# Mutating a minibinder against a protein-tyrosine-phosphatase

The target is a protein-tyrosine-phosphatase from Pseudomonadota, or possibly one domain of it.

Target sequence: MESILFVCLGNICRSPTARVVFDHRLQQAGLELLTDSAGTTGYHVGAPPDARAVQAARSRGLDLSGERARQVAVEDFTRFEQIYVMDRSNLRVLQDMRPAHATARVDLLMSLVPDYGLEEVPDPYYGADDGFRQVLDMLETAADRLVESLVARPQP

Starting binder: LDFARARELLAYADRGIAKIAKQGDPALLAFVQADAKMYRRVYREFLAGYDAGAGGSSLFKILFEIPLRELRKFARVIKRNIR

Folding the sequences together gives this model.
């Protein structure tokens, strides 16, 4: 696995946080993977992450301030080997958008942690402020599980 | 495609924002004004695409259902915050 795209609705809360969390954990493990994030919609194209997400990540030593929102493009389905979506609504959009020549796998992010008890990363945008900490906890757990699986595999 | 429902929700949001503006909470007002502006832009973009002939595709319909669902959530946020 050499490239991962993280996808949510607006690309200002869940997916930019996922990119930074996973990139940090992969780099700490000495793994060189291309990471990026995008949204299923163009609502916030060009916008920085939500200030609440930035603040929650900062409390864990993570810097989201360089992230900018973009929309998923058809080219993403061949540019990335793995696409992780946050919820089933995201999954449905990508399945319907998927071109015939696509090579990317598209999975729910929480499929990395099937024993977590939640299949979807909830959208914190209209929720209570502790939703941003919940999202971070889920994303950090999933990132640790991915790193565990990658370092456990024999590589040619 | 339910553009009429989207227009109703946008009008409801406008009326609710006018009430919120009188409550003396500038952070809340800025938040709801910014989201209302975003939903109006999204609505206009979908209407323009529909008028240009994209409205028959299943992807277009799925992509329109998402902002309509999010706009309903936004309307509930507006209602919850009117004193």
């Amino acid at each position: 696995m050499e490239s991962i795209l993280f996808v949510c609705l607006g690309n200002i809360c869940r997916s930019p946080t996922a990119r930074v969390v996973f990139d940090h954990r992969l780099q700490q493990a000495g793994l060189e993977l291309l990471t990026d994030s995008a949204g299923t919609t163009g609502y916030h194209v060009g916008a920085p992450p939500d200030a609440r997400a930035v603040q929650a990540a900062r409390s864990r030593g993570l810097d989201l301030s360089g992230e900018r929102a973009r929309q998923v493009a058809v080219e993403d389905f061949t540019r990335f080997e793995q696409i992780y979506v946050m919820d089933r609504s995201n999954l449905r959009v990508l399945q319907d958008m998927r071109p015939a020549h696509a090579t990317a796998r598209v999975d729910l992010l929480m499929s990395l942690v099937p024993d977590y008890g939640l299949e979807e990363v909830p959208d914190p945008y209209y929720g209570a402020d502790d939703g941003f900490r919940q999202v971070l906890d889920m994303l950090e757990t999933a990132a640790d599980r991915l790193v565990e699986s990658l370092v456990a595999r024999p590589q040619p | 495609l339910d553009f009429a429902r989207a227009r109703e929700l946008l009008a409801y949001a406008d009326r609710g924002i006018a009430k919120i503006a009188k409550q003396g909470d500038p952070a809340l007002l800025a938040f709801v004004q910014a989201d209302a502006k975003m939903y109006r832009r999204v609505y206009r973009e979908f209407l323009a695409g529909y008028d240009a002939g994209a409205g028959g595709s299943s992807l277009f319909k799925i992509l329109f259902e998402i902002p309509l669902r999010e706009l309903r959530k936004f309307a509930r946020v507006i209602k919850r915050n009117i004193r």

Nothing here is measured in a lab: structures and outcomes alike are computed predictions.

## 1. p.Glu65Met/p.Arg69Ala/p.Phe74Val

The starting binder is the first working design. In its helix 3, Glu65 grazes target Arg92, Arg69 hydrogen-bonds to target Ser89, and Phe74 rests against target Tyr126. Do these mutations make it stick better?

No, predicted binding is much worse, and the variant is dropped. The model cannot place it reliably. Losing a hydrogen-bond donor or an aromatic ring could be responsible, but the effects are not separated here.

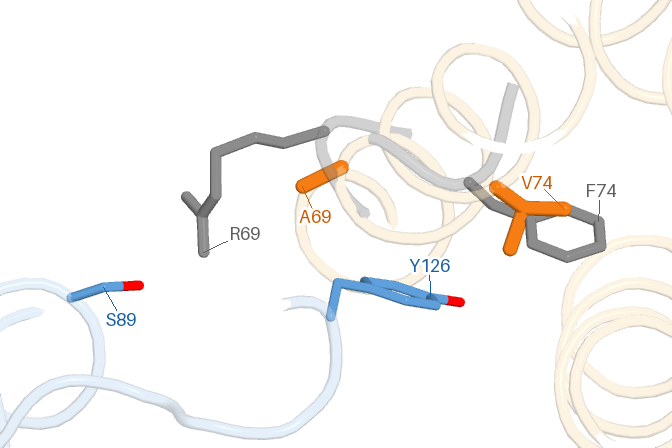
Binder p.Arg69Ala/p.Phe74Val overlaid on the earlier pose by target Ser89 and Tyr126, with old side chains gray, new ones orange and target residues blue. Each close-up shows one of several predicted models, with close polar atoms joined by dashes; the description keeps to bonds found in a majority of the models.

## 2. p.Lys73Val

Binder Lys73, in helix 3, lies against target Tyr126. How does valine change engagement?

It weakens predicted engagement, and lysine stays. No dependable pose emerges. Lysine's long, flexible chain may lie along the ring in a way that short, branched valine cannot.

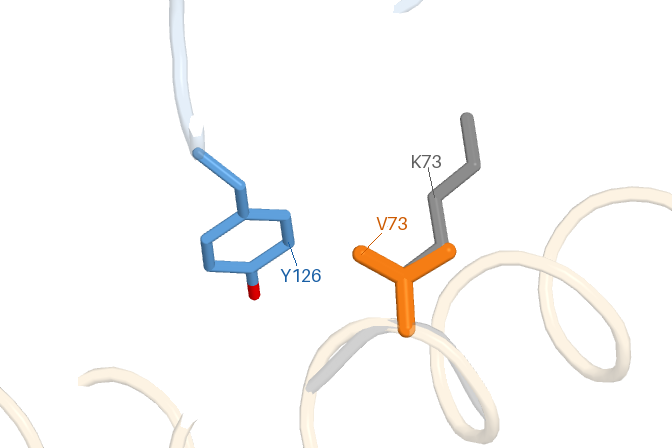
Binder p.Lys73Val overlaid on the earlier pose, with target Tyr126.

## 3. p.Asp35Met/p.Val42Tyr/p.Leu59Thr

In binder helix 2, Asp35 hydrogen-bonds to target Tyr125 and Tyr126, and Val42 contacts target Tyr43. In helix 3, Leu59 leans on target Asp96 and Met97. Do these mutations reduce binding?

Yes, predicted binding falls sharply, and none is kept. The pose is uncertain. Methionine cannot replace aspartate's hydrogen bonds, tyrosine may crowd its site, and threonine offers less nonpolar surface; any could contribute.

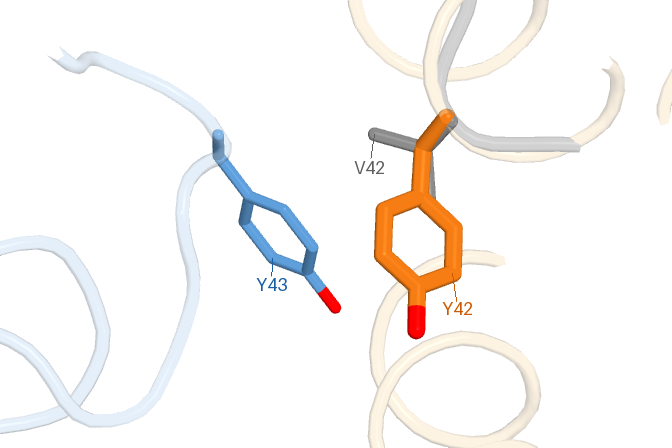
Binder p.Val42Tyr overlaid on the earlier pose, with target Tyr43.

## 4. p.Arg41Tyr/p.Val42Tyr/p.Ile62Asn

In binder helix 2, Arg41 hydrogen-bonds to the backbone of target Tyr43, which Val42 also touches. In helix 3, Ile62 sits against target Arg92 and Asp96. Is this variant an improvement or a regression?

It is a large predicted regression and is discarded. No trustworthy placement is found. Tyr42 appears in this variant and the previous one, which makes crowding a suspect, though its companions could equally explain both losses.

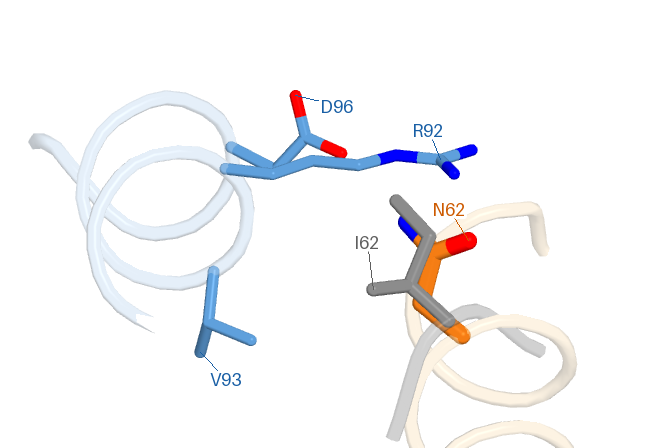
Binder p.Ile62Asn overlaid on the earlier pose, with target Arg92, Val93 and Asp96.

## 5. p.Leu63Met/p.Glu70Thr/p.Val77Asn

Along binder helix 3, Leu63 contacts target Val93, and Val77 contacts target Tyr126. Glu70 touches target Leu9 and lies near the similarly charged target Asp123. Do these mutations tend to improve or spoil binding?

They are predicted to spoil it badly, so the working design stands. The pose is unresolved. Any relief from removing the negative charge is perhaps outweighed by poorer packing from the shorter Thr70 or polar Asn77.

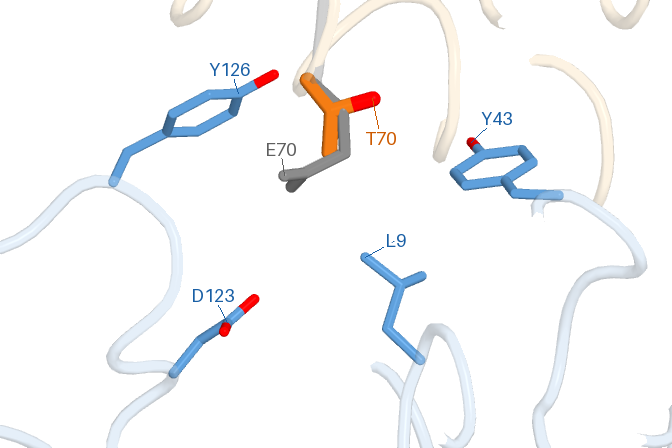
Binder p.Glu70Thr overlaid on the earlier pose, with target Leu9, Tyr43, Asp123 and Tyr126.

## 6. p.Lys73Ile

Binder Lys73 runs alongside the ring of target Tyr126. Does isoleucine make the binder stick better?

No, predicted binding is worse, and lysine remains. Ile73 still meets Tyr126, and binder Asp35 gains packing there. However, binder Leu59, Ile62 and Arg69 lose their contacts with target Met97, Arg92 and Ser89, respectively. A branched side chain may shift helix 3, or lysine's charge may matter.

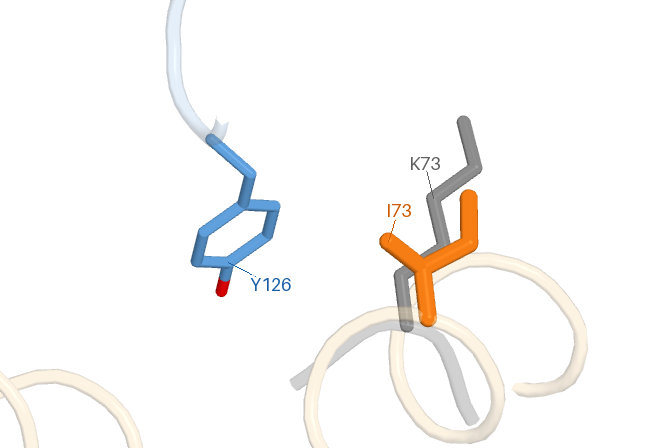
Binder p.Lys73Ile beside target Tyr126.

## 7. p.Leu59Met

Binder Leu59, early in helix 3, packs against target Asp96 and Met97. What does methionine do to engagement?

It leaves predicted engagement about unchanged and is not adopted. Met59 touches the same residues, suggesting that either medium-sized nonpolar side chain suits this spot.

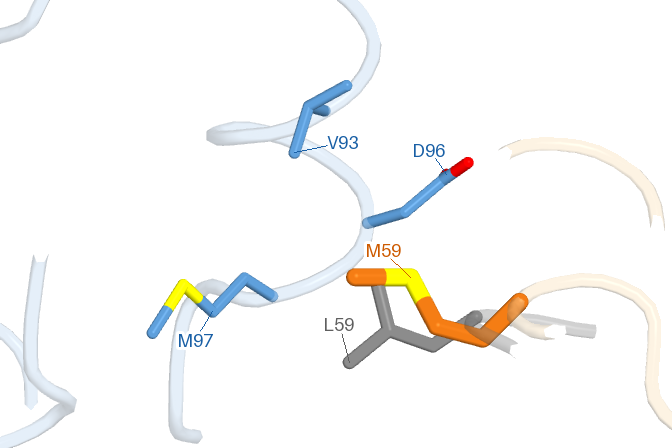
Binder p.Leu59Met with target Val93, Asp96 and Met97.

## 8. p.Lys73Trp

The partner of binder Lys73 is the aromatic target Tyr126. Does tryptophan here reduce binding?

Yes, predicted binding drops steeply, and the mutation is rejected. The model settles on no reliable pose. With valine and isoleucine also faring poorly, the position seems to prefer a slender or positively charged side chain to a hydrophobic replacement.

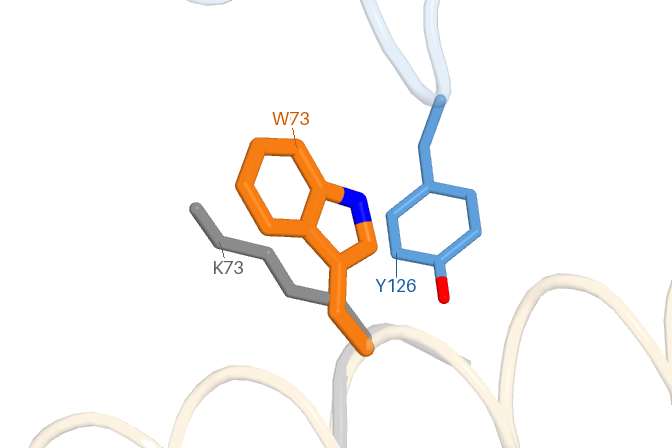
Binder p.Lys73Trp overlaid on the earlier pose, with target Tyr126.

## 9. p.Arg41Pro

Binder Arg41 reaches from helix 2 to hydrogen-bond with the backbone of target Tyr43. Is proline an improvement or a regression?

It is a severe predicted regression, so arginine stays. The binder's placement is in doubt. Proline cannot donate that bond and, lacking a backbone NH, may also distort the helix.

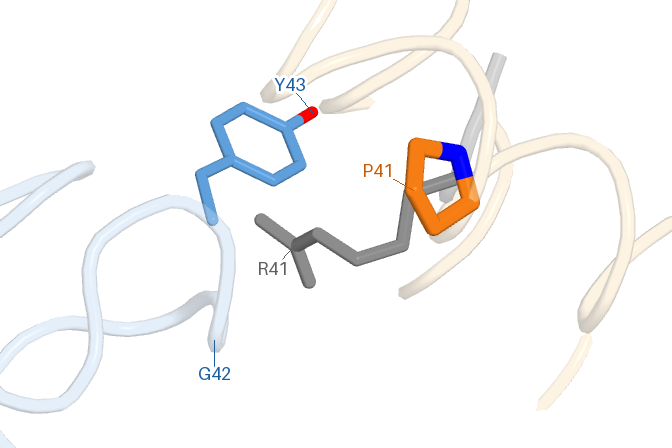
Binder p.Arg41Pro overlaid on the earlier pose, with target Gly42 and Tyr43.

## 10. p.Leu63Phe

Binder Leu63, in helix 3, rests on target Val93. Does phenylalanine tend to improve or spoil binding?

It seems to do neither in the prediction, and leucine is retained. Phe63 only brushes target Thr40, Gln71, Val93 and Met97. Binder Ile66 picks up Val93, while binder Ile62 loses target Arg92. The ring apparently redistributes packing without a net gain.

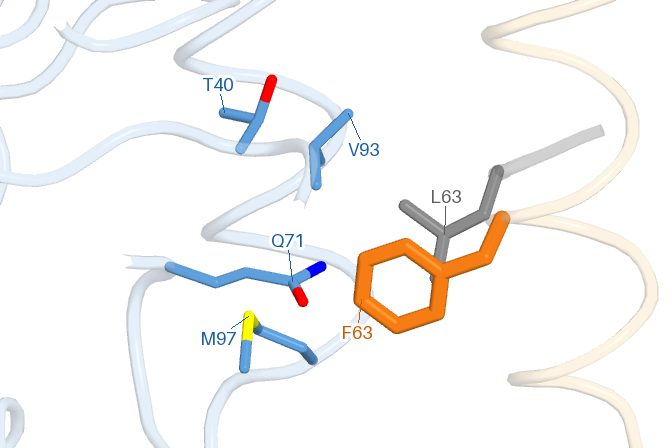
Binder p.Leu63Phe among target Thr40, Gln71, Val93 and Met97.

## 11. p.Tyr39Leu/p.Lys73Gln/p.Phe74Tyr

These binder positions all face target Tyr126: Tyr39 hydrogen-bonds to it from helix 2, while Lys73 and Phe74 press against it from helix 3. Do the mutations make the binder stick better?

No, predicted binding is far worse, and they are set aside. No convincing pose results. Removing a hydroxyl and a charge while adding a hydroxyl elsewhere may upset the fit around Tyr126, but no single mutation can be blamed.

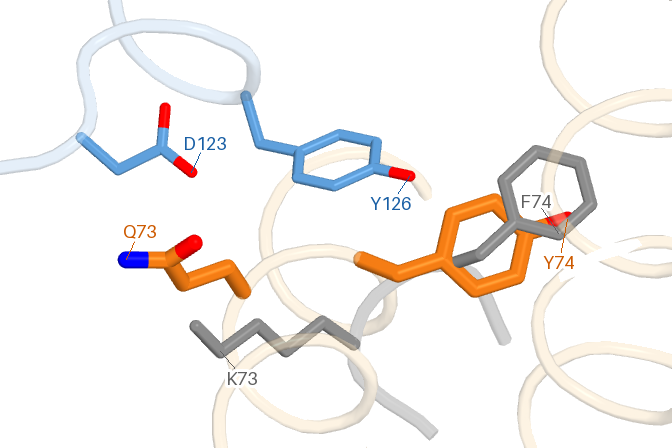
Binder p.Lys73Gln/p.Phe74Tyr with target Asp123 and Tyr126.

## 12. p.Ala27Glu/p.Leu47Arg/p.Val77His

Binder Ala27 and Leu47, in helix 2, have no consistent contact with the target. Val77, in helix 3, touches target Tyr126. How does this combination change engagement?

It strengthens predicted engagement, and all three mutations enter the working design. His77 packs against Tyr126, while Glu27 and Arg47 make no lasting contact. Binder Leu59 loses target Met97, and binder Pro67 loosens from target Tyr43. A ring may suit Tyr126 better than valine does, but the new charges could also help indirectly.

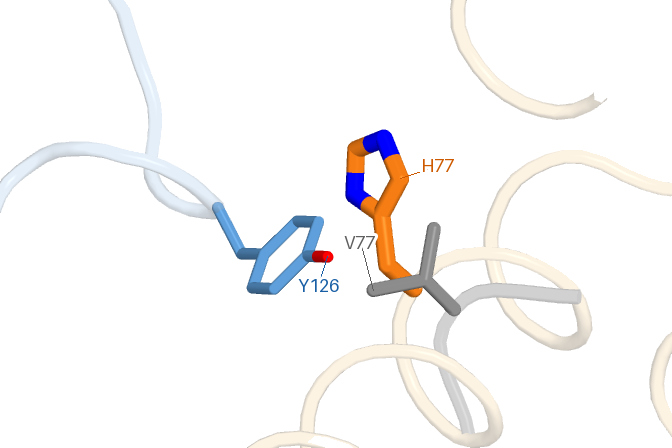
Binder p.Val77His beside target Tyr126.

## 13. p.Asp35Glu/p.Tyr39Phe/p.Arg80Lys

Binder Asp35 hydrogen-bonds to target Tyr125 and Tyr126. Binder Tyr39 also bonds to Tyr126, and Arg80, in helix 3, bonds to that residue's backbone. Do these conservative mutations reduce binding?

Yes, the predicted loss is large, and they are not kept. Glu35 preserves aspartate's contacts, but Phe39 only skims Tyr126 and Lys80 has no stable partner. The vanished hydrogen bonds are a plausible cause, although glutamate's extra length could also cost something.

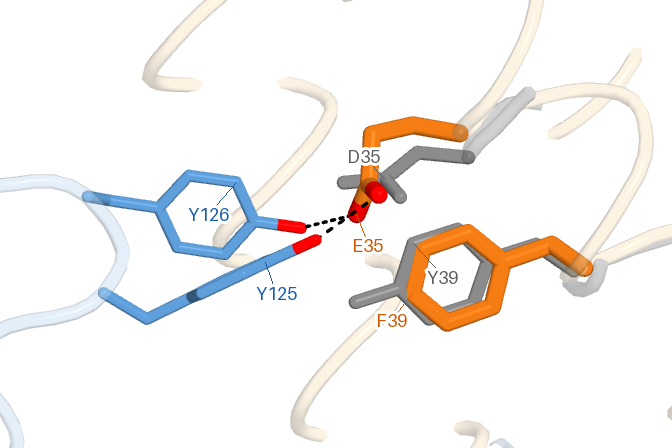
Binder p.Asp35Glu/p.Tyr39Phe with target Tyr125 and Tyr126.

## 14. p.Phe31Val

Binder Phe31, in helix 2, lies against both target Tyr125 and Tyr126. Is valine an improvement or a regression?

It is a predicted regression, so phenylalanine stays. Val31 scarcely reaches Tyr125, and binder Lys73 loses its contact with Tyr126. A broad ring seems necessary to span both tyrosines, and it may steady the neighboring packing.

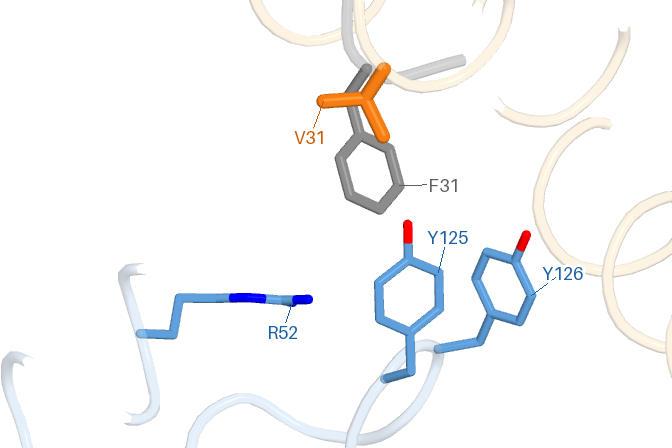
Binder p.Phe31Val with target Arg52, Tyr125 and Tyr126.

## 15. p.Phe74Val

Binder Phe74, in helix 3, packs against target Tyr126. Does valine, now on its own, tend to improve or spoil binding?

It is predicted to spoil it severely and is discarded. The pose is unreliable. Shrinking the ring probably leaves a gap beside Tyr126 or within the binder. This mutation alone might account for the first variant's loss.

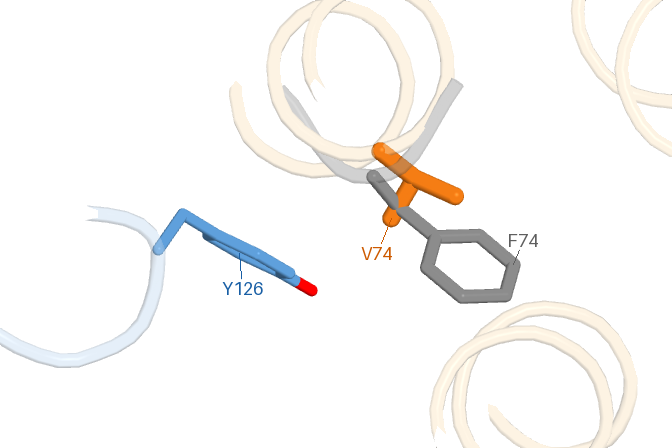
Binder p.Phe74Val overlaid on the earlier pose, with target Tyr126.

## 16. p.Met38Phe

Binder Met38, in helix 2, rests against target Tyr43. Does phenylalanine make the binder stick better?

No, predicted binding is worse, and methionine remains. Phe38 still contacts Tyr43, but binder Arg41 loses its bond to that residue's backbone, and binder Ile62 loses target Arg92. The rigid ring may displace neighbors that flexible methionine accommodates.

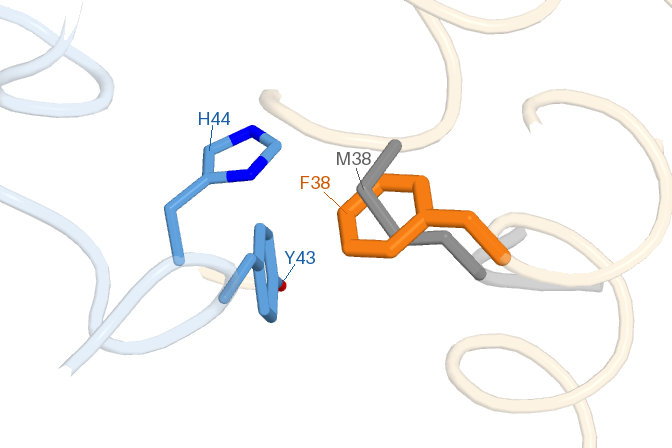
Binder p.Met38Phe with target Tyr43 and His44.

## 17. p.His77Phe

Binder His77, late in helix 3, sits against target Tyr126. How does phenylalanine affect engagement?

It strengthens predicted engagement and joins the working design. Phe77 keeps the contact, and its larger, less polar ring probably packs better. Farther away, binder Glu65 gains a salt bridge with target Arg92, although binder Arg69 also approaches that positive charge.

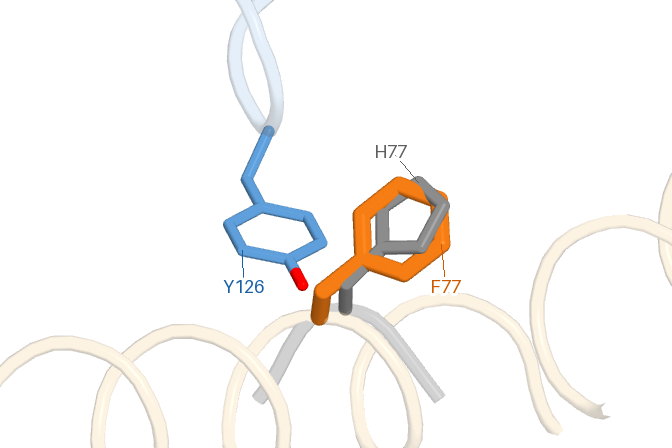
Binder p.His77Phe beside target Tyr126.

## 18. p.Phe31Ser/p.Ile62Glu/p.Glu65Val

Binder Phe31 covers target Tyr125 and Tyr126, Ile62 touches target Asp96, and Glu65 forms a salt bridge with target Arg92. Do these mutations reduce binding?

Yes, predicted binding falls greatly, and the working design is unchanged. Ser31 and Val65 make no consistent contact. Glu62 takes over the bridge to Arg92 but sits near the negative Asp96. Both that repulsion and the missing ring may contribute; shrinking Phe31 is already unfavorable on its own.

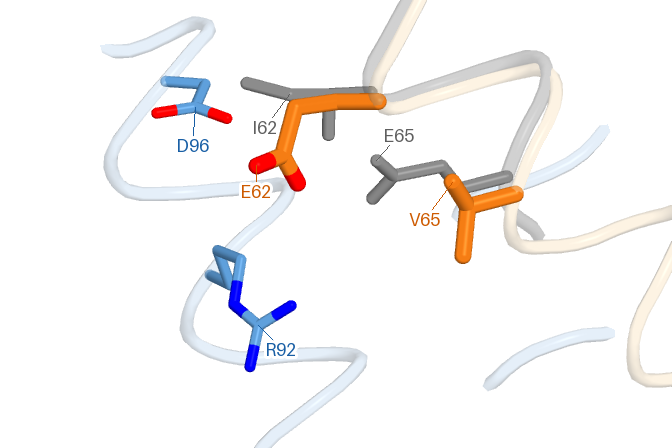
Binder p.Ile62Glu/p.Glu65Val with target Arg92 and Asp96.

## 19. p.Pro67Tyr

Binder Pro67, within helix 3, now only grazes target Tyr43. Is tyrosine an improvement or a regression?

It is a large predicted improvement and is carried forward. Tyr67 also touches Tyr43 only lightly, so its own contact does not explain the gain. Elsewhere, binder Ser58 and the backbone of Leu59 gain hydrogen bonds to target Asp96, Leu59 regains target Met97, and binder Arg69 no longer crowds target Arg92. Removing proline may let the helix seat better.

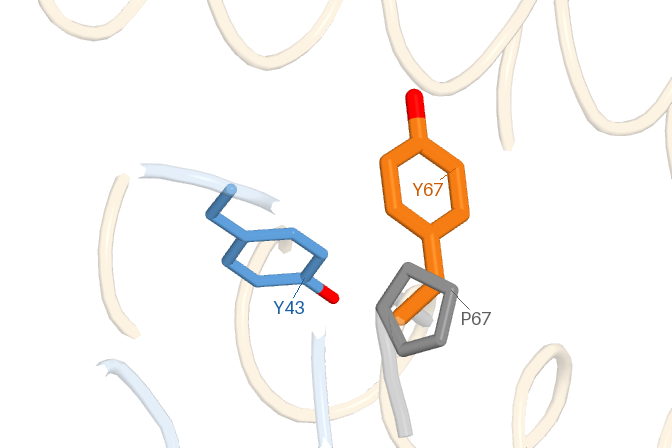
Binder p.Pro67Tyr beside target Tyr43.

## The resulting design

The best design overall carries p.Ala27Glu/p.Leu47Arg/p.Pro67Tyr/p.Val77Phe. It is predicted to bind far better than the starting binder, with a confidently modelled interface.

Final binder: LDFARARELLAYADRGIAKIAKQGDPELLAFVQADAKMYRRVYREFRAGYDAGAGGSSLFKILFEIYLRELRKFARFIKRNIR

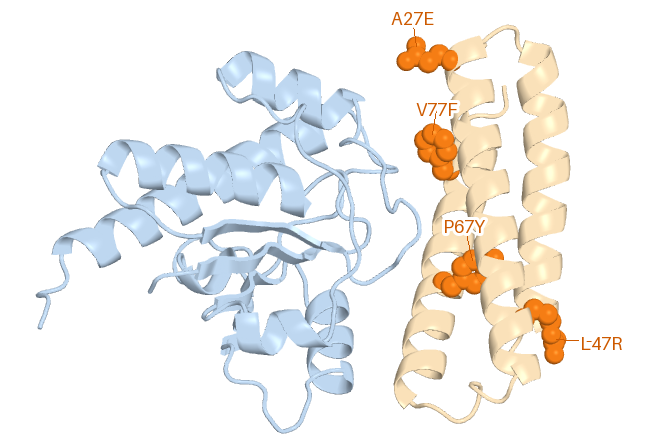
The whole final complex, with the target pale blue, the binder pale orange and side chains that differ from the start as orange spheres.

## What this target wants from a binder

The predictions favor enclosing target Tyr126 and its neighbor Tyr125, using phenylalanine at binder positions 31, 74 and 77 and lysine at 73. Binder Asp35, Tyr39 and Arg80 supply hydrogen bonds there, though their roles are tested only in combinations.

At target Tyr43, they favor the binder's flexible Met38 and backbone-bonding Arg41, with the small Val42 alongside. Binder Glu70 contacts both Tyr43 and target Leu9, despite lying near target Asp123.

Along the target surface from Ser89 to Met97, the favored design uses nonpolar side chains at binder positions 59, 62 and 63, with some latitude at 59 and 63. Binder Ser58, Glu65 and Arg69 pair with target Asp96, Arg92 and Ser89, respectively.

The predictions argue against shrinking the binder's rings at 31 or 74, putting branched or bulky hydrophobic residues at 73, placing phenylalanine at 38, or having proline at helical positions 41 or 67.